# Reading a minibinder interface on a Bacillales group-specific protein

The target is a group-specific protein from Bacillales: MYDPTIFENLKVAIENTVYDLDNIDQLIEVSGRKDLMDMAVMSRMLELSFHLKNQTQVEATIHLDAAIEDLAAEILEEEDQQIGCVLRVSFQLMVKDPDIKCMMINELLKDIWQPELAISQKVACHYPCEEGQAYENTVTILFPRKINEDQMEQLPEFIEHILISLERLNDLD

The starting design, a 63-residue minibinder, is the first baseline: HMTKEEKAEERMKKQKEYFRRIGKEYGVDPKSMKGKKLLVLLQMVQEAKERVKKLEENKNEKN

Predicted starting complex, target first:
Amino acid sequence: MYDPTIFENLKVAIENTVYDLDNIDQLIEVSGRKDLMDMAVMSRMLELSFHLKNQTQVEATIHLDAAIEDLAAEILEEEDQQIGCVLRVSFQLMVKDPDIKCMMINELLKDIWQPELAISQKVACHYPCEEGQAYENTVTILFPRKINEDQMEQLPEFIEHILISLERLNDLD
Amino acid sequence: HMTKEEKAEERMKKQKEYFRRIGKEYGVDPKSMKGKKLLVLLQMVQEAKERVKKLEENKNEKN
């Protein structure tokens, strides 16, 4: 009998690690949490947001998503599909010179994260975009494969990379 | 000729060197950072930065 607990087990592991860093180590502050089930499409989502203690300029968010297709594949025991959750991490920060800063951010994150991870950046402003205005930059790192409980032991190291990223991103200015 | 594990170790070593350098810039004794794990180095750097920030705030305070 299939037990659809992959998402729940990963969520608990992520939350335990992050909240220990906040409550015990006092290295970070958790700033937001969303734990949602979308009944219209039968999907689950966790977003857990945090920043380094007393350094709110850069915000990290861990995104964990499970879609009905993965639940159905697990129940039907389909061996040809990777069953699991989509994992992303994003960083939110303001940049004044996006052409230069986005390049520096890309190079910085390539030094930290393994090369198969996709890095993208979305730069935005509120109209009107005036000369010298700071832009809102959302940096996303996407794992190319879905994760399951086999990757549970790697979650603390994943989160450590986020902490390194936060510290180095805060140092950019 | 490096394996995936060896490449990961080299990236980690580079991050440790980065944070030891930052720690020294913020007044941390280089000997105290020798042999420390990366998360410990991060904590030491955060504490050093906070000490410098607090010192600067006290200097600017008029009360």

Every structure and binding outcome here is computed, and none is measured.

## The middle of binder helix 1 and the face of helix 2

Q: F19, on binder helix 1, rests against I164, E167 and R168 of a target helix. Is predicted binding worse or better with F19Y?

A: Far worse. The mutant has no reliable modelled placement on the target, so its contacts cannot be read. Tyrosine adds only a hydroxyl, which suggests that this site has little room for a longer, more polar ring.

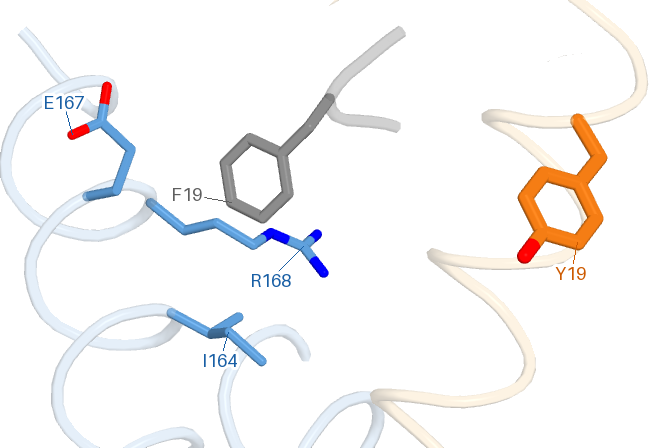
F19Y is overlaid on the baseline's pose beside target I164, E167 and R168, with the old side chain gray, the new one orange and target residues blue. Each close-up shows one of several predicted models, with close polar atoms joined by dashes; the text goes by what most predictions agree on, which may be fewer bonds.

Q: Binder F19 shares target I164 with L38 of binder helix 2, where K49 forms salt bridges with target E167 and D171. Would F19D+L38W+K49H hurt the binder's predicted grip?

A: Yes, it is expected to weaken binding greatly, and no dependable complex emerges. An acid on a hydrophobic patch, an oversized ring or the loss of a positive charge could each be responsible, but this mutant cannot separate them.

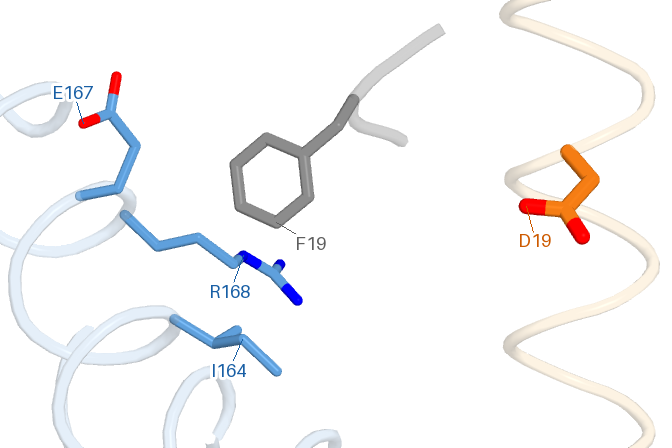
F19D is overlaid on the baseline's pose with target I164, E167 and R168.

Q: K53, farther along binder helix 2, only grazes N54 in a target loop. Can the K53N mutant out-bind the baseline in the prediction?

A: No, it roughly ties. The asparagine makes no lasting contact with the target, and the lysine probably had little to contribute. The edit is not kept.

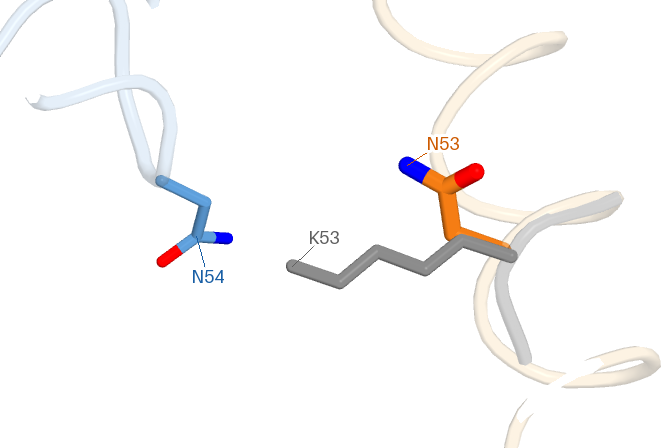
K53N is shown with target N54.

Q: Q43 on binder helix 2 leans on L27 in another target loop. How does the Q43F mutant compare with the baseline in predicted affinity?

A: It falls far short, and the prediction cannot place it with any certainty. Phenylalanine might seem a natural partner for leucine, but a rigid ring may fit poorly against the neighboring polar groups, including target D25.

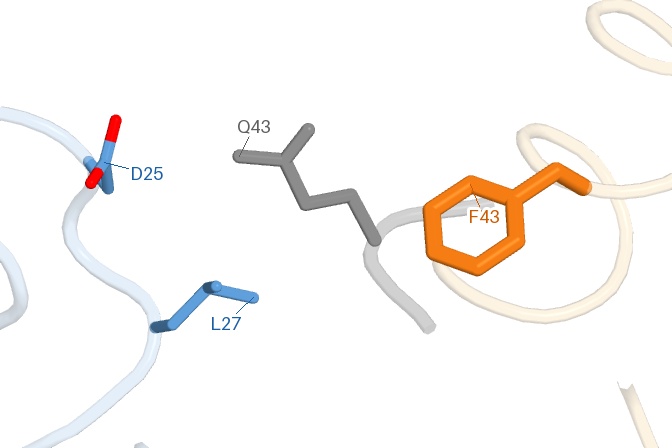
Q43F is overlaid on the baseline's pose with target D25 and L27.

## Around target D171

Q: I22 on binder helix 1 has no consistent contact with the target. If I22K were the only difference from the baseline, would predicted binding remain the same?

A: No, it is predicted to increase. K22 lies against target D171 and forms a salt bridge with it, so a longer, positive side chain apparently reaches an acid that isoleucine cannot use. Elsewhere, binder R11 meets target D111, and binder F19 loses touch with target R168. I22K joins the baseline.

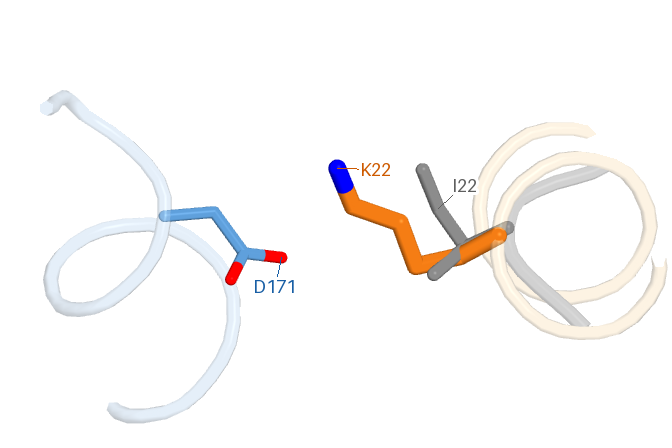
I22K is shown with target D171.

Q: Binder Y18, a helical turn from K22, lies along target R168 and hydrogen-bonds to target D171. Is the Y18E mutant predicted to be the better binder?

A: No, it is predicted to be worse. Glutamate still touches R168, but it places a negative charge near D171 where there was a hydrogen bond. That repulsion probably contributes to the loss, which a new hydrogen bond from binder Q46 to target E167 does not offset. Y18 stays.

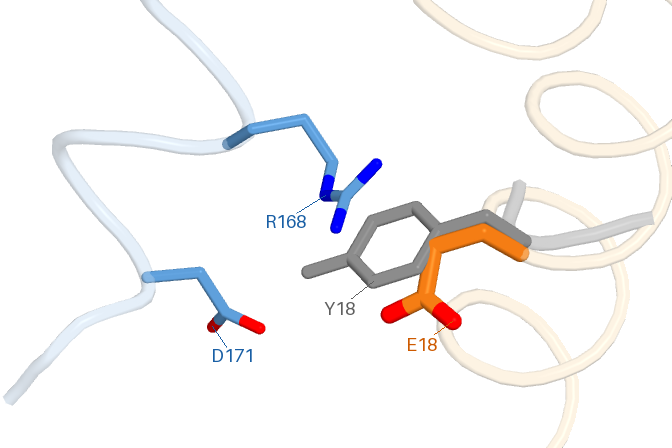
Y18E is shown with target R168 and D171.

## The surface around target I164

Q: Binder A8 makes no regular target contact, L38 touches target I164, and Q43 touches target L27. Is predicted binding worse or better with A8G+L38F+Q43K?

A: Better. F38 spreads across target E160, L163 and I164, while K43 keeps the L27 contact and hydrogen-bonds to the backbone of target D25. G8 remains out of contact. Binder M12 also shifts from target H161 to I164, binder Q15 adds a hydrogen bond to target D111, and binder L39 reaches target L21.

Broader hydrophobic coverage and a better anchor on the loop are both plausible reasons, though no single edit can take the credit. All three enter the baseline.

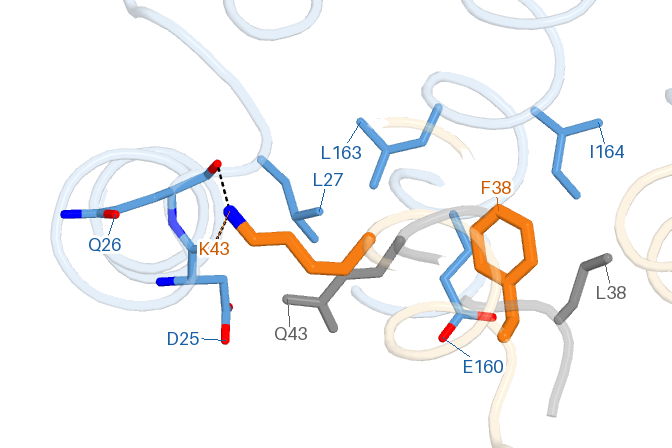
L38F+Q43K is shown with target D25, Q26, L27, E160, L163 and I164.

Q: Binder Q15 hydrogen-bonds to target D111 and R168 and touches I164. Binder F19 covers target I164 and E167, and binder K22 pairs with target D171. Would Q15H+F19L+K22Q hurt the predicted grip?

A: No, binding is expected to hold about steady. H15 sits against target I112 and I164 without glutamine's hydrogen bonds, L19 touches I164, and Q22 only brushes D171. Binder K14 gains a salt bridge with target D111, and binder M12 moves from target I164 to E160. Gains and losses may be cancelling, and the baseline is unchanged.

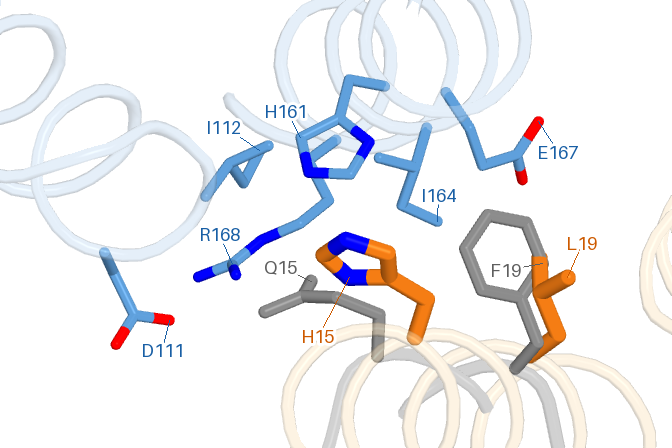
Q15H+F19L is shown with target D111, I112, H161, I164, E167 and R168.

Q: Binder F19 therefore still lies on target I164 and E167. Can a mutant with F19L alone out-bind the baseline in the prediction?

A: Yes, it can. Leucine keeps I164 and gives up E167, while binder M12 returns from target I164 to H161. A compact aliphatic side chain probably suits this hydrophobic spot without crowding the acid beside it. The result also suggests that Q15H+K22Q masked this benefit in the previous mutant. F19L is carried forward.

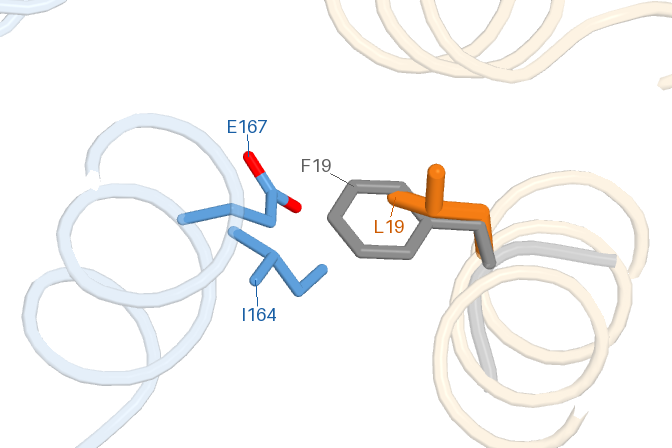
F19L is shown with target I164 and E167.

## The polar contacts of binder helix 1

Q: With leucine now beside it, binder Y18 still rests on target R168 and hydrogen-bonds to target D171. How does Y18E compare with this baseline in predicted affinity?

A: It falls short. This time glutamate holds no stable contact at all. Binder K22 picks up a salt bridge with target E167, but binder Q15 loses its bond to the target D111 backbone and binder L39 leaves target L27. In both settings, tyrosine's broad ring and hydrogen-bond donor seem to suit the arginine and aspartate better than an acid does.

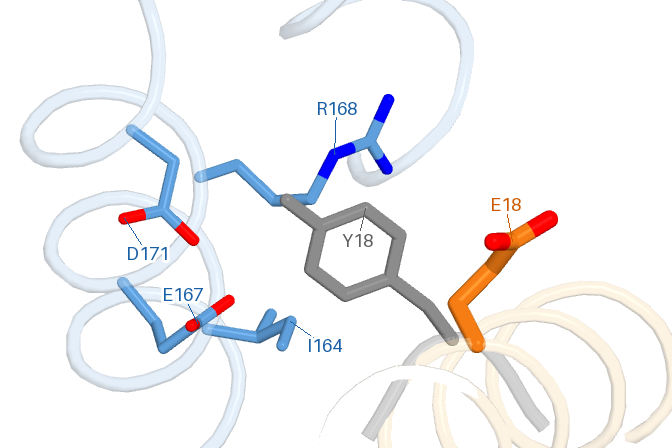
Y18E is shown with target I164, E167, R168 and D171.

Q: Binder Q15 touches target I164 and hydrogen-bonds to target R168 and to the side chain and backbone of target D111. If Q15V were the only difference from the baseline, would predicted binding remain the same?

A: No, it is predicted to drop sharply. Valine keeps the I164 contact, but its side chain cannot form hydrogen bonds. Binder M12, K22 and L39 also lose their packing against target H161, D171 and L27, respectively. Glutamine's amide, which can both donate and accept hydrogen bonds, probably helps seat the whole binder.

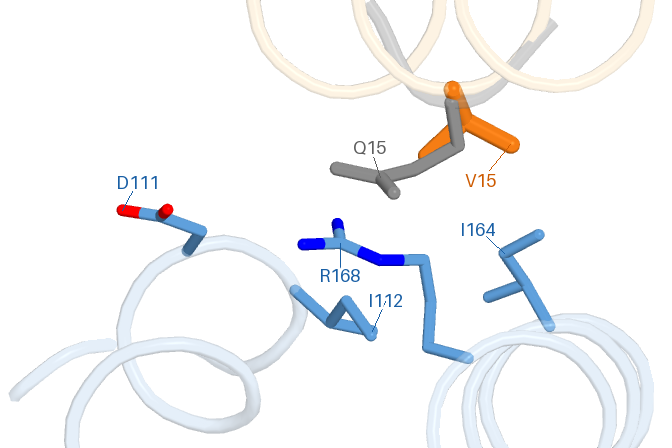
Q15V is shown with target D111, I112, I164 and R168.

Q: Between them, binder Q15 and Y18 hydrogen-bond to target D111, R168 and D171, while Q46 on helix 2 only skims target L52, K53 and Q55. Is Q15H+Y18E+Q46T predicted to be the better binder?

A: No, it is predicted to be much worse. H15 lies against target I112 and I164, E18 hardly reaches R168, and T46 brushes target L27, K53 and Q55. Binder K14 and K22 gain salt bridges, but M12, L19 and L39 lose packing. The missing hydrogen bonds are a likely cause, though the blame cannot be divided among the edits.

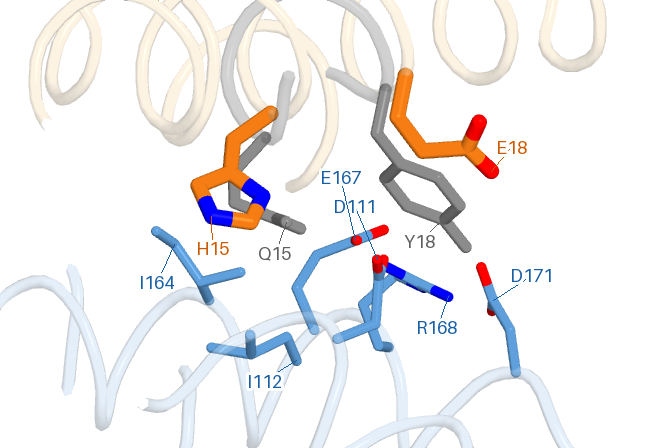
Q15H+Y18E is shown with target D111, I112, I164, E167, R168 and D171.

## Along the target helix from E160 to E167

Q: M12 on binder helix 1 sits against target H161. Is predicted binding worse or better with M12F?

A: Neither; it is about unchanged. The ring keeps H161 and adds target E160, and binder Q15 now touches target I112. Either hydrophobic side chain seems adequate here, and extra contact need not improve a design. The baseline keeps M12.

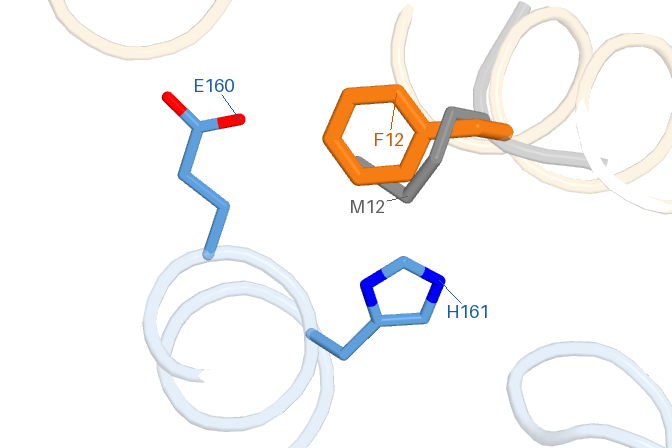
M12F is shown with target E160 and H161.

Q: Binder Y18 engages target R168 and D171, binder F38 covers target E160, L163 and I164, and binder E50 hydrogen-bonds to target N54. Would Y18S+F38N+E50M hurt the predicted grip?

A: Yes, it is expected to weaken binding severely. S18 scarcely meets R168, N38 retains only I164, and M50 rests on N54. Binder L19 and L39 lose their hydrophobic contacts too, although binder R11, Q15 and K22 find new partners. Trading both aromatic rings for small polar groups plausibly hollows out the interface, but no edit is isolated here.

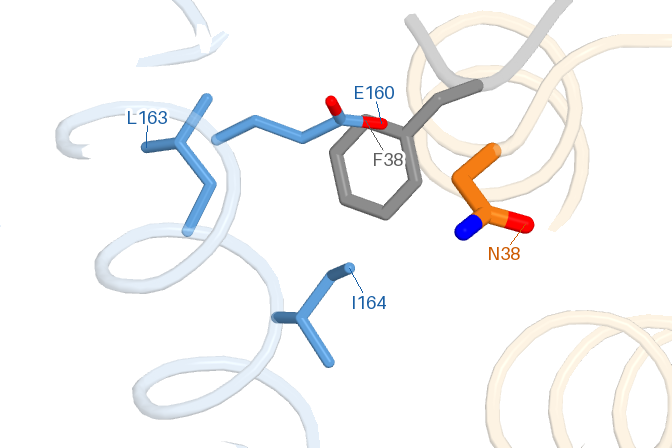
F38N is shown with target E160, L163 and I164.

Q: Binder L19 nestles against target I164. Can the L19Y mutant out-bind the baseline in the prediction?

A: No, it falls far short. Tyrosine touches I164 and target E167 and even hydrogen-bonds to that acid, which binder K22 also engages. However, binder Q15 loses its bond to the target D111 backbone, Y18 its bond to target D171, and M12 its contact with target H161. The large ring probably displaces its neighbors, which fits the predicted order at this position: leucine, then phenylalanine, then tyrosine.

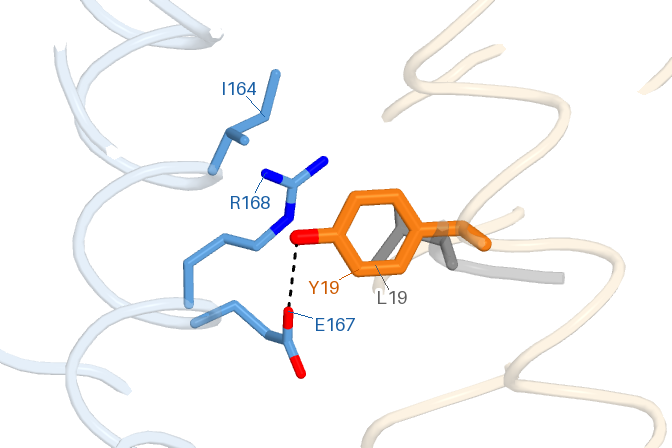
L19Y is shown with target I164, E167 and R168.

## Binder helix 2, the target loops and the nearby acids

Q: Binder E50 hydrogen-bonds to N54 in a target loop. How does the E50W mutant compare with the baseline in predicted affinity?

A: It matches the baseline closely. Tryptophan lies against N54 in place of the hydrogen bond. That such different side chains fare alike suggests a tolerant position at the rim of the interface. E50 is retained.

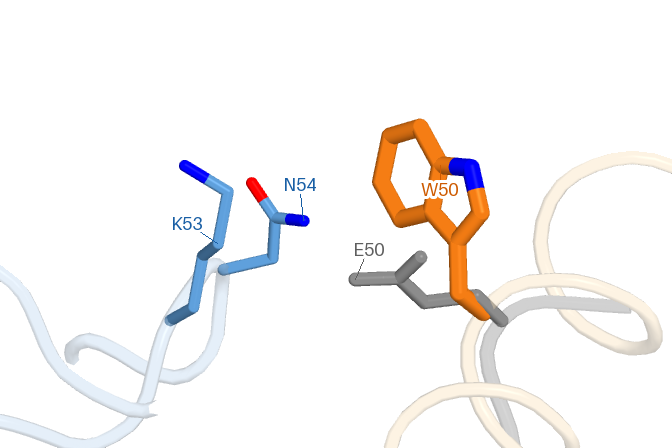
E50W is shown with target K53 and N54.

Q: Next door, binder K49 forms salt bridges with target E167 and D171. If K49N were the only difference from the baseline, would predicted binding remain the same?

A: No, it is predicted to fall steeply, leaving no trustworthy bound arrangement to inspect. Asparagine is short and neutral, so it presumably lacks both the reach and the charge to pair with these acids.

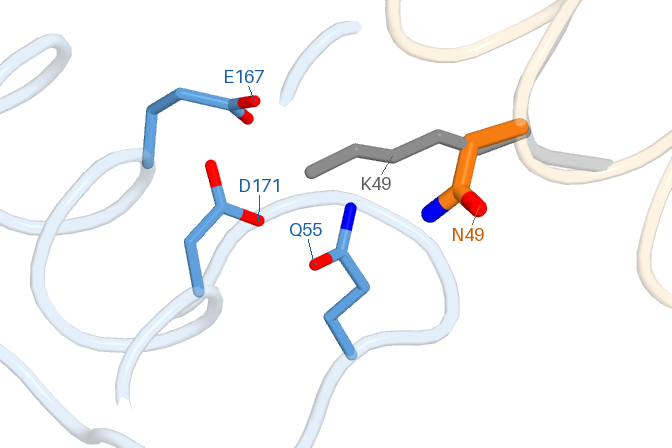
K49N is overlaid on the baseline's pose with target Q55, E167 and D171.

Q: Binder M12 touches target H161, binder L39 sits on target L21 and L27, and binder E50 bonds to target N54. Is M12Y+L39I+E50Y predicted to be the better binder?

A: No, it is predicted to be worse. Y12 hydrogen-bonds to target E160, I39 leaves the leucines for that same acid, and Y50 only grazes N54. Binder F38 loses target L163, and binder K43 loses its backbone bonds to target D25 and Q26. Since positions 12 and 50 each accept another aromatic residue, the β-branched isoleucine is a reasonable suspect, but it is not tested alone.

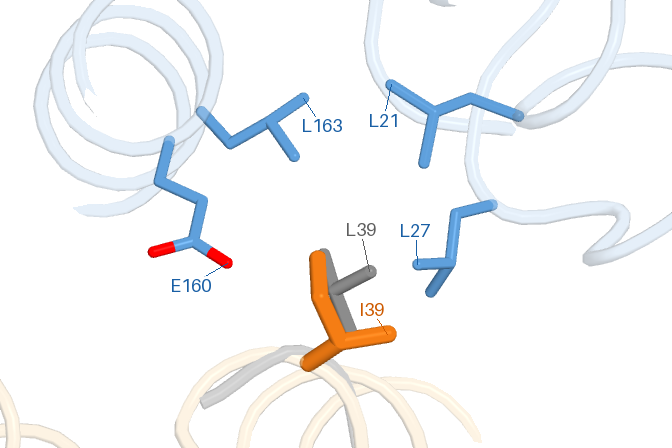
L39I is shown with target L21, L27, E160 and L163.

Q: Binder Q46 makes only glancing contact with target L52, K53 and Q55. Is predicted binding worse or better with Q46R?

A: Neither; it stays about level. Arginine lies against target L27 and Q55, hydrogen-bonds to Q55 and forms a salt bridge with target E167. Meanwhile, binder K43 loses its backbone bonds to target D25 and Q26, and binder K22 its packing on target D171. The new contacts may simply replace the old in value, and the edit is not kept.

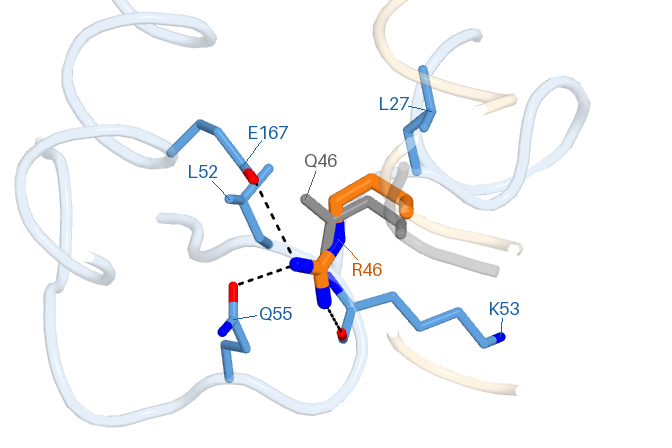
Q46R is shown with target L27, L52, K53, Q55 and E167.

## The whole interface

The best design in the series carries A8G+F19L+I22K+L38F+Q43K. It is predicted to bind far better than the start, and its interface is modelled with confidence.

Its sequence is: HMTKEEKGEERMKKQKEYLRRKGKEYGVDPKSMKGKKFLVLLKMVQEAKERVKKLEENKNEKN

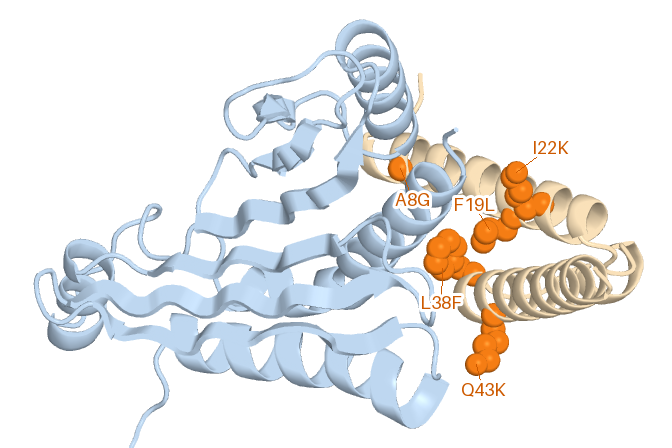
The final complex is shown with the target pale blue, the binder pale orange and the side chains that differ from the start as orange spheres.

What does this target want from a binder? The predictions favor well-fitted hydrophobic side chains over target L163 and I164 and over the nearby L21 and L27. On the binder, that means a compact leucine at 19, with F38, L39 and L42 completing the surface. The evidence for F38 and L39 comes from combined edits, and that for L42 from its contacts alone.

Around this patch, the predictions favor specific polar partners. Binder Q15 links target D111 and R168, and binder Y18 offers a ring to R168 and a hydroxyl to target D171. Long, positive side chains suit the target's acids, with binder K49 meeting E167 and D171 and binder K22 meeting D171. Binder K43 reaches the backbone of target D25 and Q26, though its own contribution is not isolated. Binder positions 12, 46, 50 and 53 each tolerate the single edit tried, without predicted gain.

The predictions disfavor tyrosine at binder position 19, phenylalanine at 43, an acid at 18, and the loss of either the amide at 15 or the lysine at 49. They favor adding a contact where the neighboring hydrogen bonds and packing can largely stay in place.